The binder covered one face of 50S ribosomal protein L30e from Candidatus Woesearchaeota: a helix bearing leucines, an alanine and two glutamates, together with the neighbouring strands. All complexes were computed models, and each mutation was assessed from its modelled interface rather than by experiment.

Target sequence: MAKKKTIPFLQELKKLLETKKLVLGSERTIKLLKKNMLKKVILTINCDLKTLARIEKYAELSKVELQKTNYTNERLGTLCKKPFSISVIGVLE

Starting antibody Fv: VH: EVQLQQSGAELVKPGASVKLSCKASGYTYPFSYIHWVKQRPGQGLEWIGLINANNGNTYYNEKFKTRATLTVDKSSSTAYMQLSSLTSEDSAVYYCARRLAGGVFEYMYVWGTGTTVTVSS VL: QIVLTQSPALMAASPGEKVTITCSVSSSVIQRSLHWYQQKSETSPKPWIYGASLLASGVPIRFSGSGSGTSYSLTISSLEAEDAATYYCQQSNSYPYTFGGGTKLEIK

Modelled complex:
């Protein structure tokens, strides 16, 4: 049995887009994760494995929540209304 | 570095219960998951279950669900596995293991030293 | 539950040879949920390869992992004596977590 979700991801993402607290892309997210400036990190199902390993390592050290999704990087880019694929999203404190 | 220290060898009679311990030392992350794995002599690895050290929630392999009980004492950073109604089939080395709290890859990146349980027939 | 079948169960190879060990998975799993462990006699298993292809800390670069879906492999490009061990694959795609039966690798 998978863990329970309290709010559907699409509703949460929509709210976050309105707040402008989103950091888009893996390198920018990792940079802020190292600075302990993130509340959580959102991951696509097809994020590059080496990128996932780096994020998991820094999130462990920073005690930052990782939220796995079933969305591809192409789908997530579309949901964020960007012309590019997005594999990783950081959520600012 | 996280270390997992397991309790010493157990020699028990059929029908008895055993309670094995697994103490985490060094870096301790409150959202850790502790897994338990069985290995019979000369044989492969079998997953027993896991416990979320933060909230106490457990998931069991159905094969062990009626006889195994996983608990944690957060104040001592110690996980426990109690196994009841022991038979000779339970003679094995029992490992505890930890995954990263983030749960992206969910592999057992740190293993305990193992506890040998011998059930005398 | 997901069954992992390793092949071969036992093999021997000479130093310098290329060795490939396979793990066949009864239902497709994502790469990040397929892992390998090395276990030497009378010691605890060690993480070896995780997420199908990522080397765990301290693992020599002669080791590699590959695969997707239902077919995965661990390869040693040039076998060394210290590589003699049993190798297990494991999936974390769904509960219960399951292991392959192991591949015991011996040095000729």
């Amino acid at each position: 049995m998978a863990k329970k979700k309290t709010i559907p991801f699409l509703q949460e993402l929509k709210k976050l887009l309105e707040t402008k607290k989103l950091v888009l892309g893996s390198e920018r997210t990792i940079k802020l994760l190292k600075k302990n400036m993130l509340k959580k990190v959102i991951l696509t199902i097809n994020c590059d494995l080496k990128t996932l390993a780096r994020i998991e390592k820094y999130a462990e050290l920073s005690k930052v929540e990782l939220q796995k999704t079933n969305y591809t990087n192409e789908r997530l880019g579309t949901l964020c209304k960007k012309p590019f694929s997005i594999s990783v999203i950081g959520v600012l404190e | 570095e996280v270390q997992l220290q397991q309790s010493g060898a157990e020699l028990v009679k059929p029908g008895a219960s055993v309670k094995l311990s697994c103490k985490a030392s060094g870096y301790t992350y409150p959202f850790s998951y502790i897994h338990w794995v069985k290995q019979r002599p000369g044989q492969g690895l079998e997953w027993i279950g896991l416990i979320n050290a933060n909230n106490g929630n457990t998931y069991y392999n159905e094969k062990f669900k009626t006889r195994a009980t996983l608990t944690v004492d957060k104040s001592s950073s110690t996980a426990y596995m109690q196994l009841s109604s022991l038979t000779s089939e339970d003679s094995a080395v029992y490992y505890c293991a930890r995954r990263l709290a983030g749960g992206v890859f969910e592999y057992m990146y740190v293993w305990g030293t193992g506890t040998t349980v011998t059930v005398s027939s | 539950q997901i069954v992992l079948t390793q092949s071969p169960a036992l093999m021997a190879a000479s130093p310098g040879e290329k060795v490939t060990i396979t793990c066949s998975v009864s239902s497709s799993v994502i790469q990040r949920s397929l892992h390998w462990y090395q276990q030497k006699s009378e010691t605890s298993p060690k993480p070896w390869i995780y997420g199908a292809s990522l080397l765990a800390s301290g693992v020599p670069i002669r080791f590699s992992g590959s695969g997707s879906g239902t077919s995965y492999s661990l390869t040693i490009s040039s076998l060394e004596a210290e590589d003699a061990a049993t190798y297990y694959c494991q999936q974390s795609n769904s509960y219960p977590y399951t292991f392959g039966g192991g591949t015991k690798l011996e040095i000729k």

Numbering runs sequentially along each chain and follows no antibody scheme. At the start, CDR-H3 supplied most contacts. Heavy L100, V104 and F105 lay along the target helix, while heavy R98 and E106 formed salt bridges with target E60 and K68, respectively. Each mutant was made from, and compared with, the best design so far, called the template.

## Mutant 1

The mutations were G to D at heavy position 103 and R to W at light position 32. The glycine backbone had hydrogen-bonded to target E56 and K68, and the arginine had grazed the surface around target I45 and L52. The predicted effect was strongly negative. No reliable complex emerged, possibly because aspartate repelled E56 or tryptophan was too bulky.

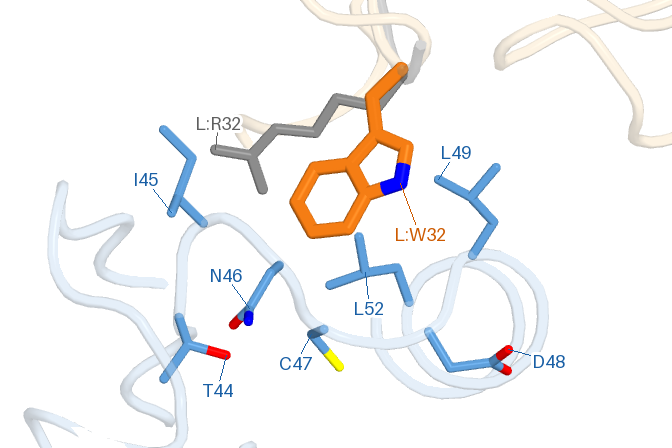
Light R to W at position 32, overlaid on the template pose near target I45, L49 and L52 (old side chain gray, new orange, target blue). Each close-up shows one of several predicted models, with close polar atoms joined by dashes; the text follows the consensus of the predictions, so the two can differ.

## Mutant 2

G to N at heavy position 102 accompanied I to L at light position 30. The glycine had skimmed target E56, E60 and L66; the isoleucine had no lasting contact. The modelled interaction got stronger, and this mutant became the template.

The asparagine hydrogen-bonded to the backbone of target V64 and rested against E65 and L66, while the leucine met target I45. Heavy F105 gained a backbone hydrogen bond to target E56, although heavy R98 lost its salt bridge and G103 its hydrogen bonds. An amide suits exposed strand backbone and leucine suits a nonpolar patch, so either mutation may have helped.

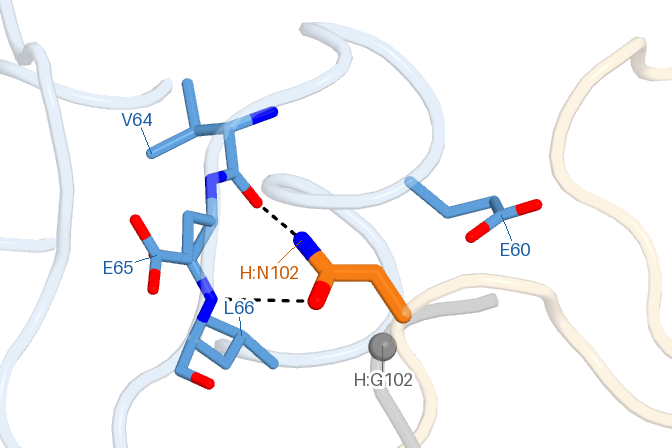
Heavy G to N at position 102, beside target V64, E65 and L66.

## Mutant 3

This mutant combined F to G at heavy position 31, L to R at heavy position 100 and S to L at light position 53. The phenylalanine had no steady partner, the leucine lay against target E56 and E60, and the serine grazed target L49. Predicted binding was essentially unchanged. Light L53 packed against L49 while heavy R100 hardly reached the glutamates, so a gain and a loss may have cancelled.

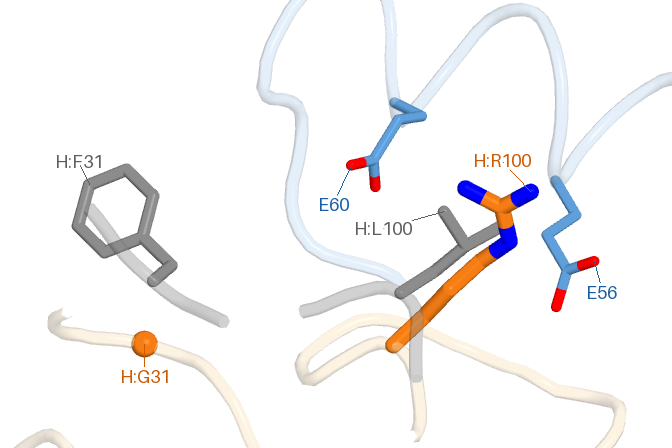
Heavy L to R at position 100 and F to G at position 31, with target E56 and E60.

## Mutant 4

F to L at heavy position 105 was paired with G to V at light position 51. The phenylalanine had covered target L52, A53 and E56; the glycine had brushed L49. The mutant scored far below the template and could not be placed confidently. Losing the broad ring or crowding the glycine site could explain this.

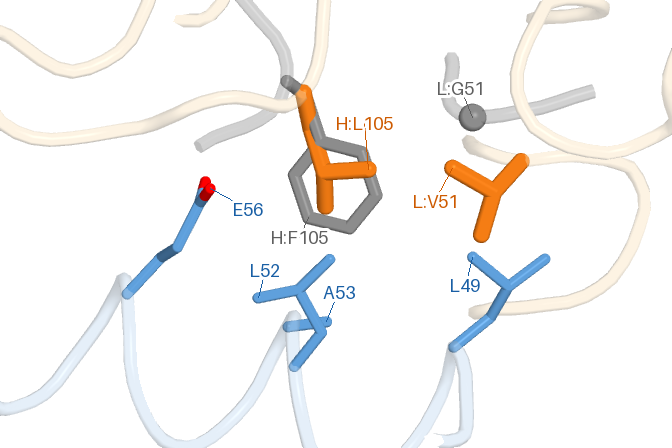
Heavy F to L at position 105 and light G to V at position 51, near target L49, L52, A53 and E56.

## Mutant 5

Next came V to T at heavy position 104 and G to A at light position 51. The valine had contacted target L52 and L66, its backbone bonding to E56, and the glycine bordered L49. The pair was predicted to weaken binding greatly, leaving no dependable pose. A hydroxyl may have suited the leucines poorly, or even a methyl group may have overfilled position 51.

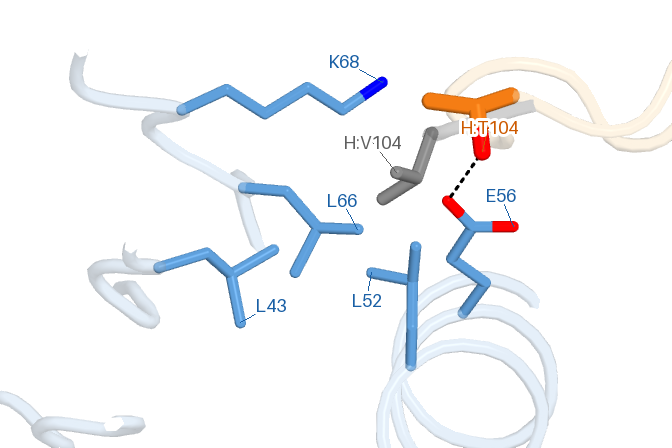
Heavy V to T at position 104, among target L52, E56 and L66.

## Mutant 6

The heavy chain received N to W at position 102 and V to Y at position 104. The asparagine had engaged target V64 through L66, and the valine L52, E56 and L66. The modelled interaction got weaker. Tryptophan contacted target E60, K63 and V64, and tyrosine reached L43, L52 and K68, but these contacts apparently did not repay the lost amide bond and L66 packing.

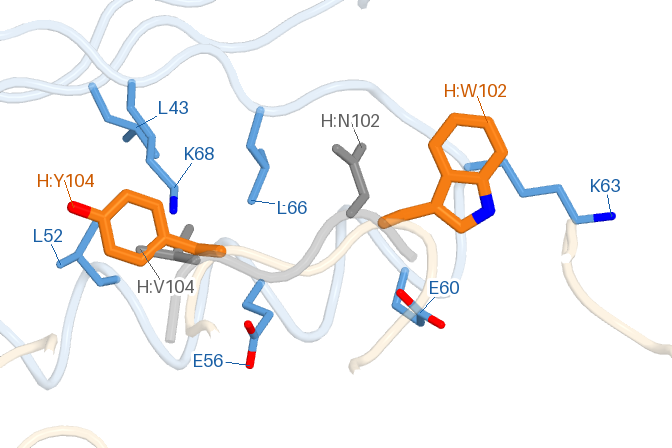
Heavy N to W at position 102 and V to Y at position 104, with target L43, L52, E60, K63 and K68.

## Mutant 7

The light chain received Q to F at position 31 and S to L at position 53. Both old residues had touched target L49, the serine only faintly. The predicted effect was sharply negative, with no trustworthy pose. Since the same leucine was tolerated in mutant 3, the rigid phenylalanine was the likelier cause.

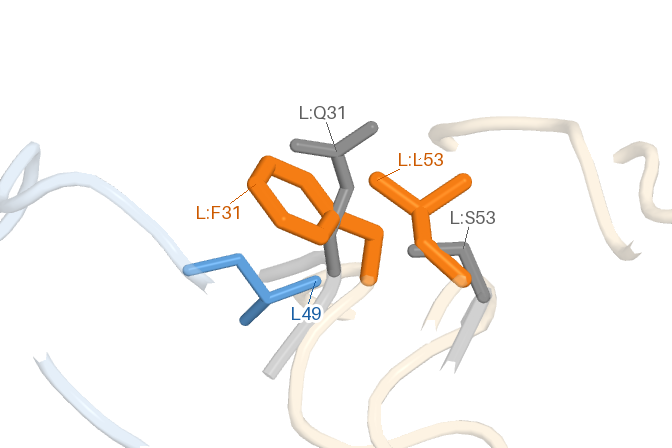
Light Q to F at position 31 and S to L at position 53, with target L49.

## Mutant 8

L to P at heavy position 100 joined N to F at heavy position 102. The leucine had rested on target E56 and E60, and the asparagine had bonded to V64. This mutant scored below the template. Proline only grazed E60, and phenylalanine leaned on that glutamate instead of the strand, probably because its ring could not replace the amide's hydrogen bond.

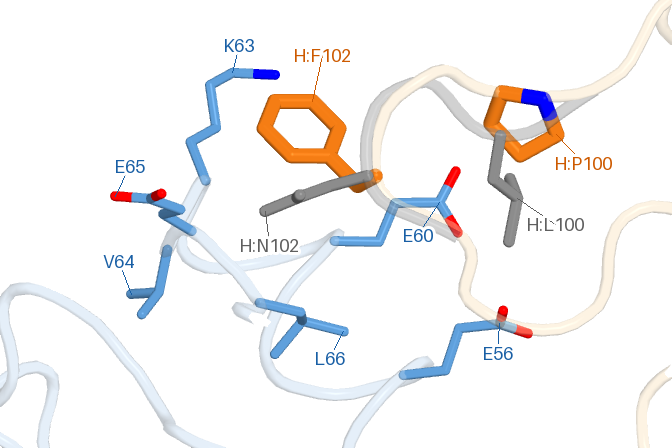
Heavy L to P at position 100 and N to F at position 102, near target E56, E60 and V64.

## Mutant 9

R to T at heavy position 99 came with N to F at heavy position 102. The arginine had no regular target contact, whereas the asparagine held target V64 through L66. The modelled interaction got much weaker. Phenylalanine scarcely reached L66, and threonine found no partner. Besides the lost strand contacts, removing arginine may have disturbed the loop's shape.

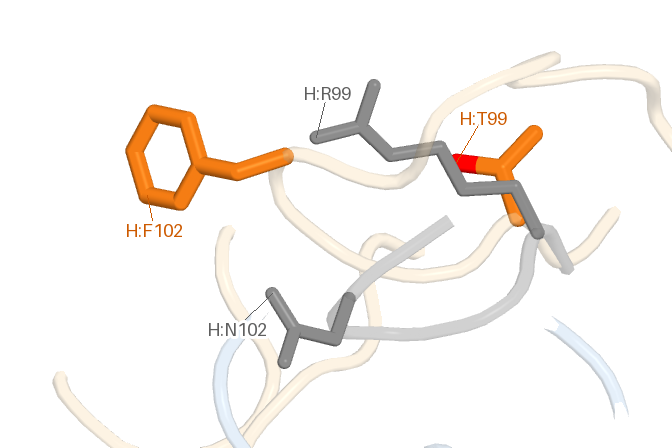
Heavy R to T at position 99 and N to F at position 102, with the template overlaid on the new pose.

## Mutant 10

Two glycines changed: G to Q at heavy position 103 and G to S at light position 51. The first had skirted target E56 and K68, the second L49. The mutant scored far below the template, and its placement was uncertain. Either site may have needed glycine's small size or backbone freedom.

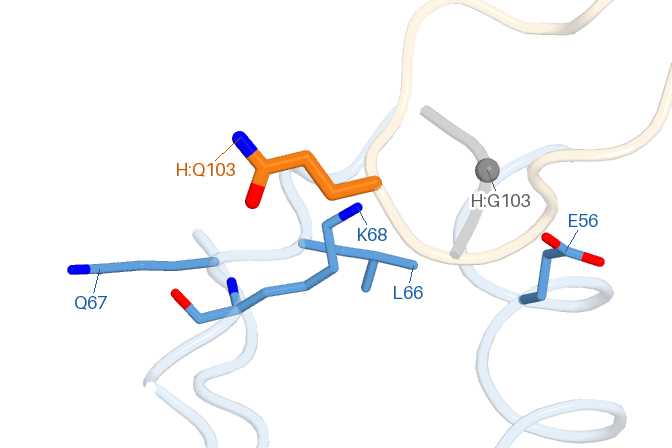
Heavy G to Q at position 103, overlaid on the template pose near target E56 and K68.

## Mutant 11

L to R at heavy position 100 was combined with S to L at light position 53 and N to Y at light position 93. The leucine had contacted target E56 and E60, the serine L49 marginally, and the asparagine nothing consistently. The predicted effect was negative. Yet arginine formed a salt bridge with E60 and the new leucine met L49. Light R32 lost its packing against target L52, but had also done so in mutant 3, so the contacts left the decline unexplained.

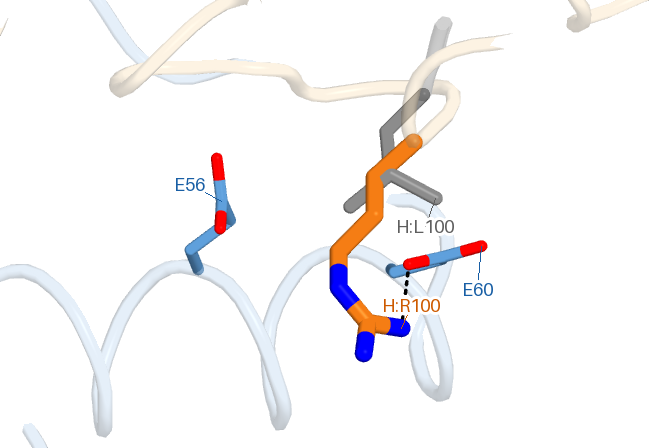
Heavy L to R at position 100, beside target E56 and E60.

## Mutant 12

The mutations were F to G at heavy position 31, Y to Q at heavy position 59 and S to L at light position 53. Neither aromatic residue had a steady target contact, and the serine brushed target L49. The mutant scored about level with the template. Leucine again packed against L49 without a net benefit.

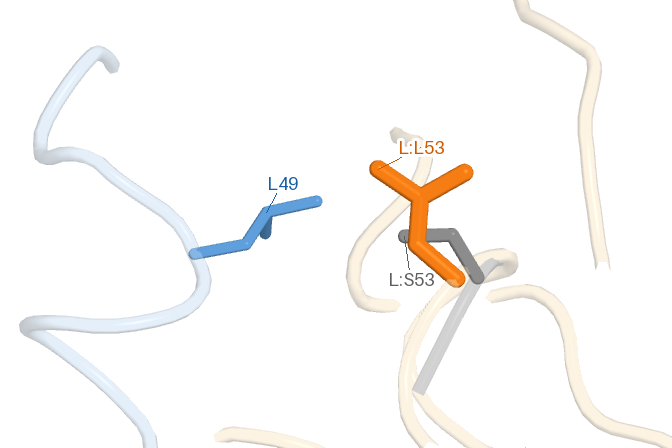
Light S to L at position 53, beside target L49.

## Mutant 13

Y to K at heavy position 29 accompanied F to K at heavy position 105. The tyrosine had grazed target K63, and the phenylalanine had covered L52, A53 and E56. These mutations were predicted to weaken binding severely. No convincing complex formed, plausibly because a charged side chain replaced the ring over a largely nonpolar patch.

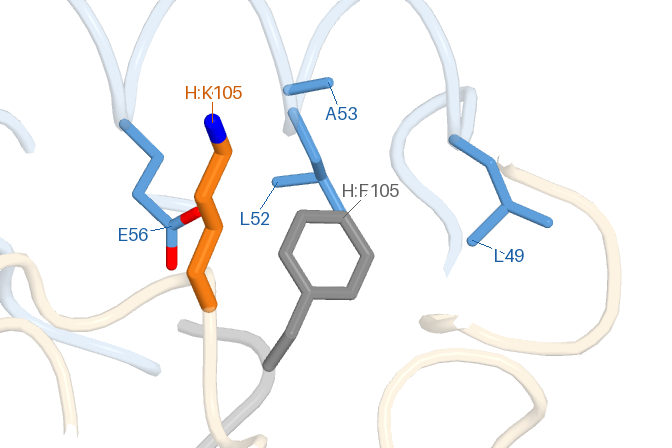
Heavy F to K at position 105, overlaid on the template pose near target L52, A53 and E56.

## Mutant 14

Y to F at heavy position 29 was paired with S to I at light position 53. The old residues had made glancing contacts with target K63 and L49, respectively. The predicted effect was positive, and both mutations entered the template. Isoleucine packed against L49, while phenylalanine had no stable contact. Leucine had reached L49 without evident gain, so isoleucine's branching may have fitted better, or the heavy mutation may have helped indirectly.

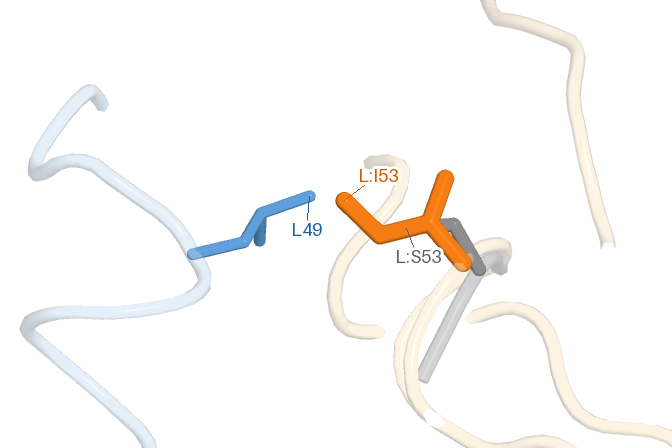
Light S to I at position 53, beside target L49.

## Mutant 15

This mutant carried V to R at heavy position 104 and L to F at light position 54. The valine had engaged target L52 and E56, and the leucine L49. The modelled interaction got far weaker, with no settled pose. Added bulk at either site, or charge beside L52, was a plausible cause.

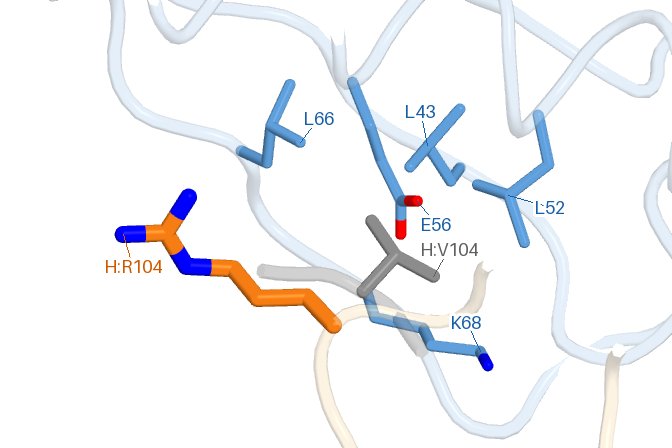
Heavy V to R at position 104, among target L52, E56 and K68.

## Mutant 16

F to G at heavy position 31 joined V to I at light position 29 and A to T at light position 52. None of the old residues had touched the target consistently. The mutant scored above the template and replaced it.

The new residues also lacked steady contacts. Elsewhere, heavy N102 gained packing against target E65, light I53 against K50 and light L54 against A53, while heavy L100 left E56. An indirect adjustment of the loops seemed likely, though no single mutation could be credited.

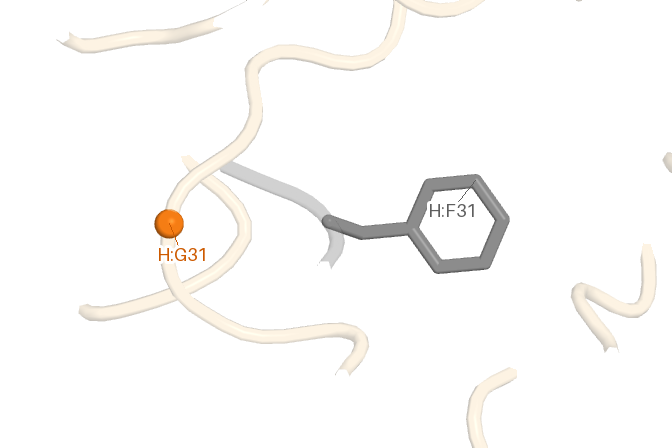
Heavy F to G at position 31, with the earlier binder overlaid on the new pose.

## Mutant 17

N to H at heavy position 102 came with R to I at light position 32 and L to Y at light position 54. The asparagine had bonded to the backbone of target V64 and L66, the arginine had skimmed the surface around I45, and the leucine had lain against K50 and A53. The predicted effect was strongly negative. Without a reliable pose, lost hydrogen bonds could not be separated from poor light-chain fit.

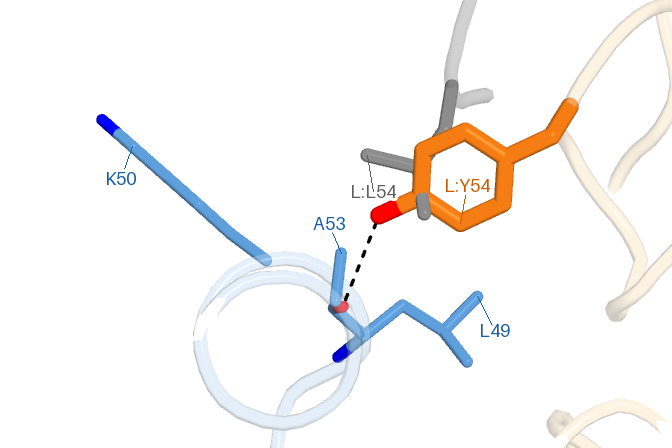
Light L to Y at position 54, near target L49, K50 and A53.

## Mutant 18

G to D at heavy position 103 accompanied Y to N at light position 95. The glycine had bordered target E56 and K68, and the tyrosine had brushed A2. The modelled interaction got much weaker. Asparagine found no partner, aspartate sat close to E56, and heavy V104 and F105 lost their backbone bonds to that glutamate. Repulsion between the carboxylates probably disrupted this anchor.

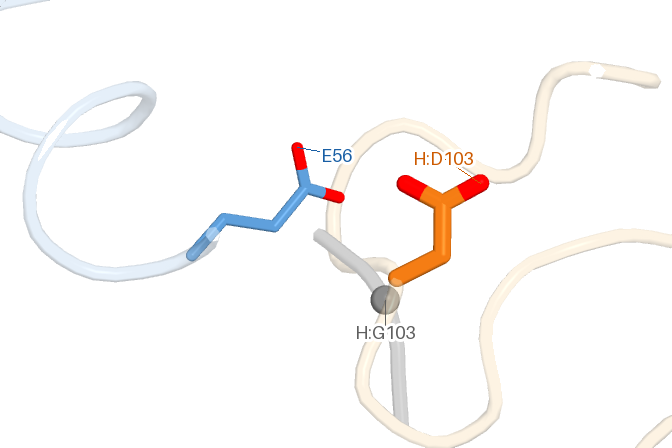
Heavy G to D at position 103, beside target E56.

## The final design

Mutant 16 was the best overall and scored far above the starting design. It also carried the mutations of mutants 2 and 14, and its interface was predicted with confidence.

Final sequence: VH: EVQLQQSGAELVKPGASVKLSCKASGYTFPGSYIHWVKQRPGQGLEWIGLINANNGNTYYNEKFKTRATLTVDKSSSTAYMQLSSLTSEDSAVYYCARRLANGVFEYMYVWGTGTTVTVSS VL: QIVLTQSPALMAASPGEKVTITCSVSSSILQRSLHWYQQKSETSPKPWIYGTILLASGVPIRFSGSGSGTSYSLTISSLEAEDAATYYCQQSNSYPYTFGGGTKLEIK

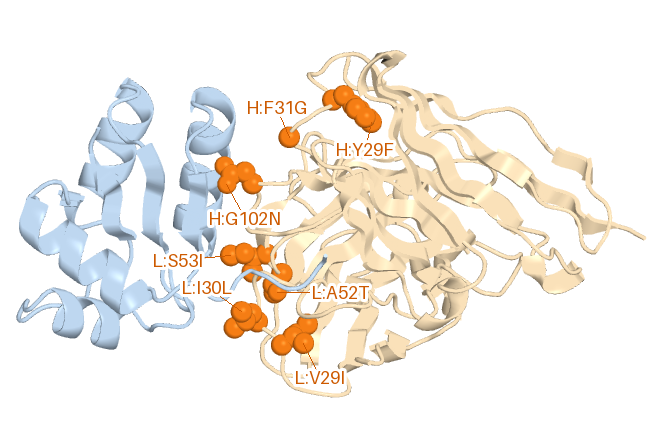
The final complex, with the target pale blue, the binder pale orange and side chains that differ from the start as orange spheres.

The predictions favored a CDR-H3 that spanned helix and strand. Asparagine at heavy 102 bonded to the backbone of target V64 and L66. Nonpolar heavy V104 and aromatic F105 covered target L52 and offered their backbones to E56, flanked by heavy L100 on target E60 and acidic heavy E106 at target K68. In the light chain, the favored design placed aliphatic residues at 30, 53 and 54 against target I45, L49, K50 and A53, and kept glutamine at 31 beside L49.

The models disfavored mutants with rings at heavy 102, polar or bulky residues at heavy 104, loss of the ring at heavy 105, or aromatics at light 31, 32 or 54. They also argued for keeping glycine at light 51 and heavy 103, and especially against an acid beside target E56. Because mutations always came in groups, these preferences remained inferences.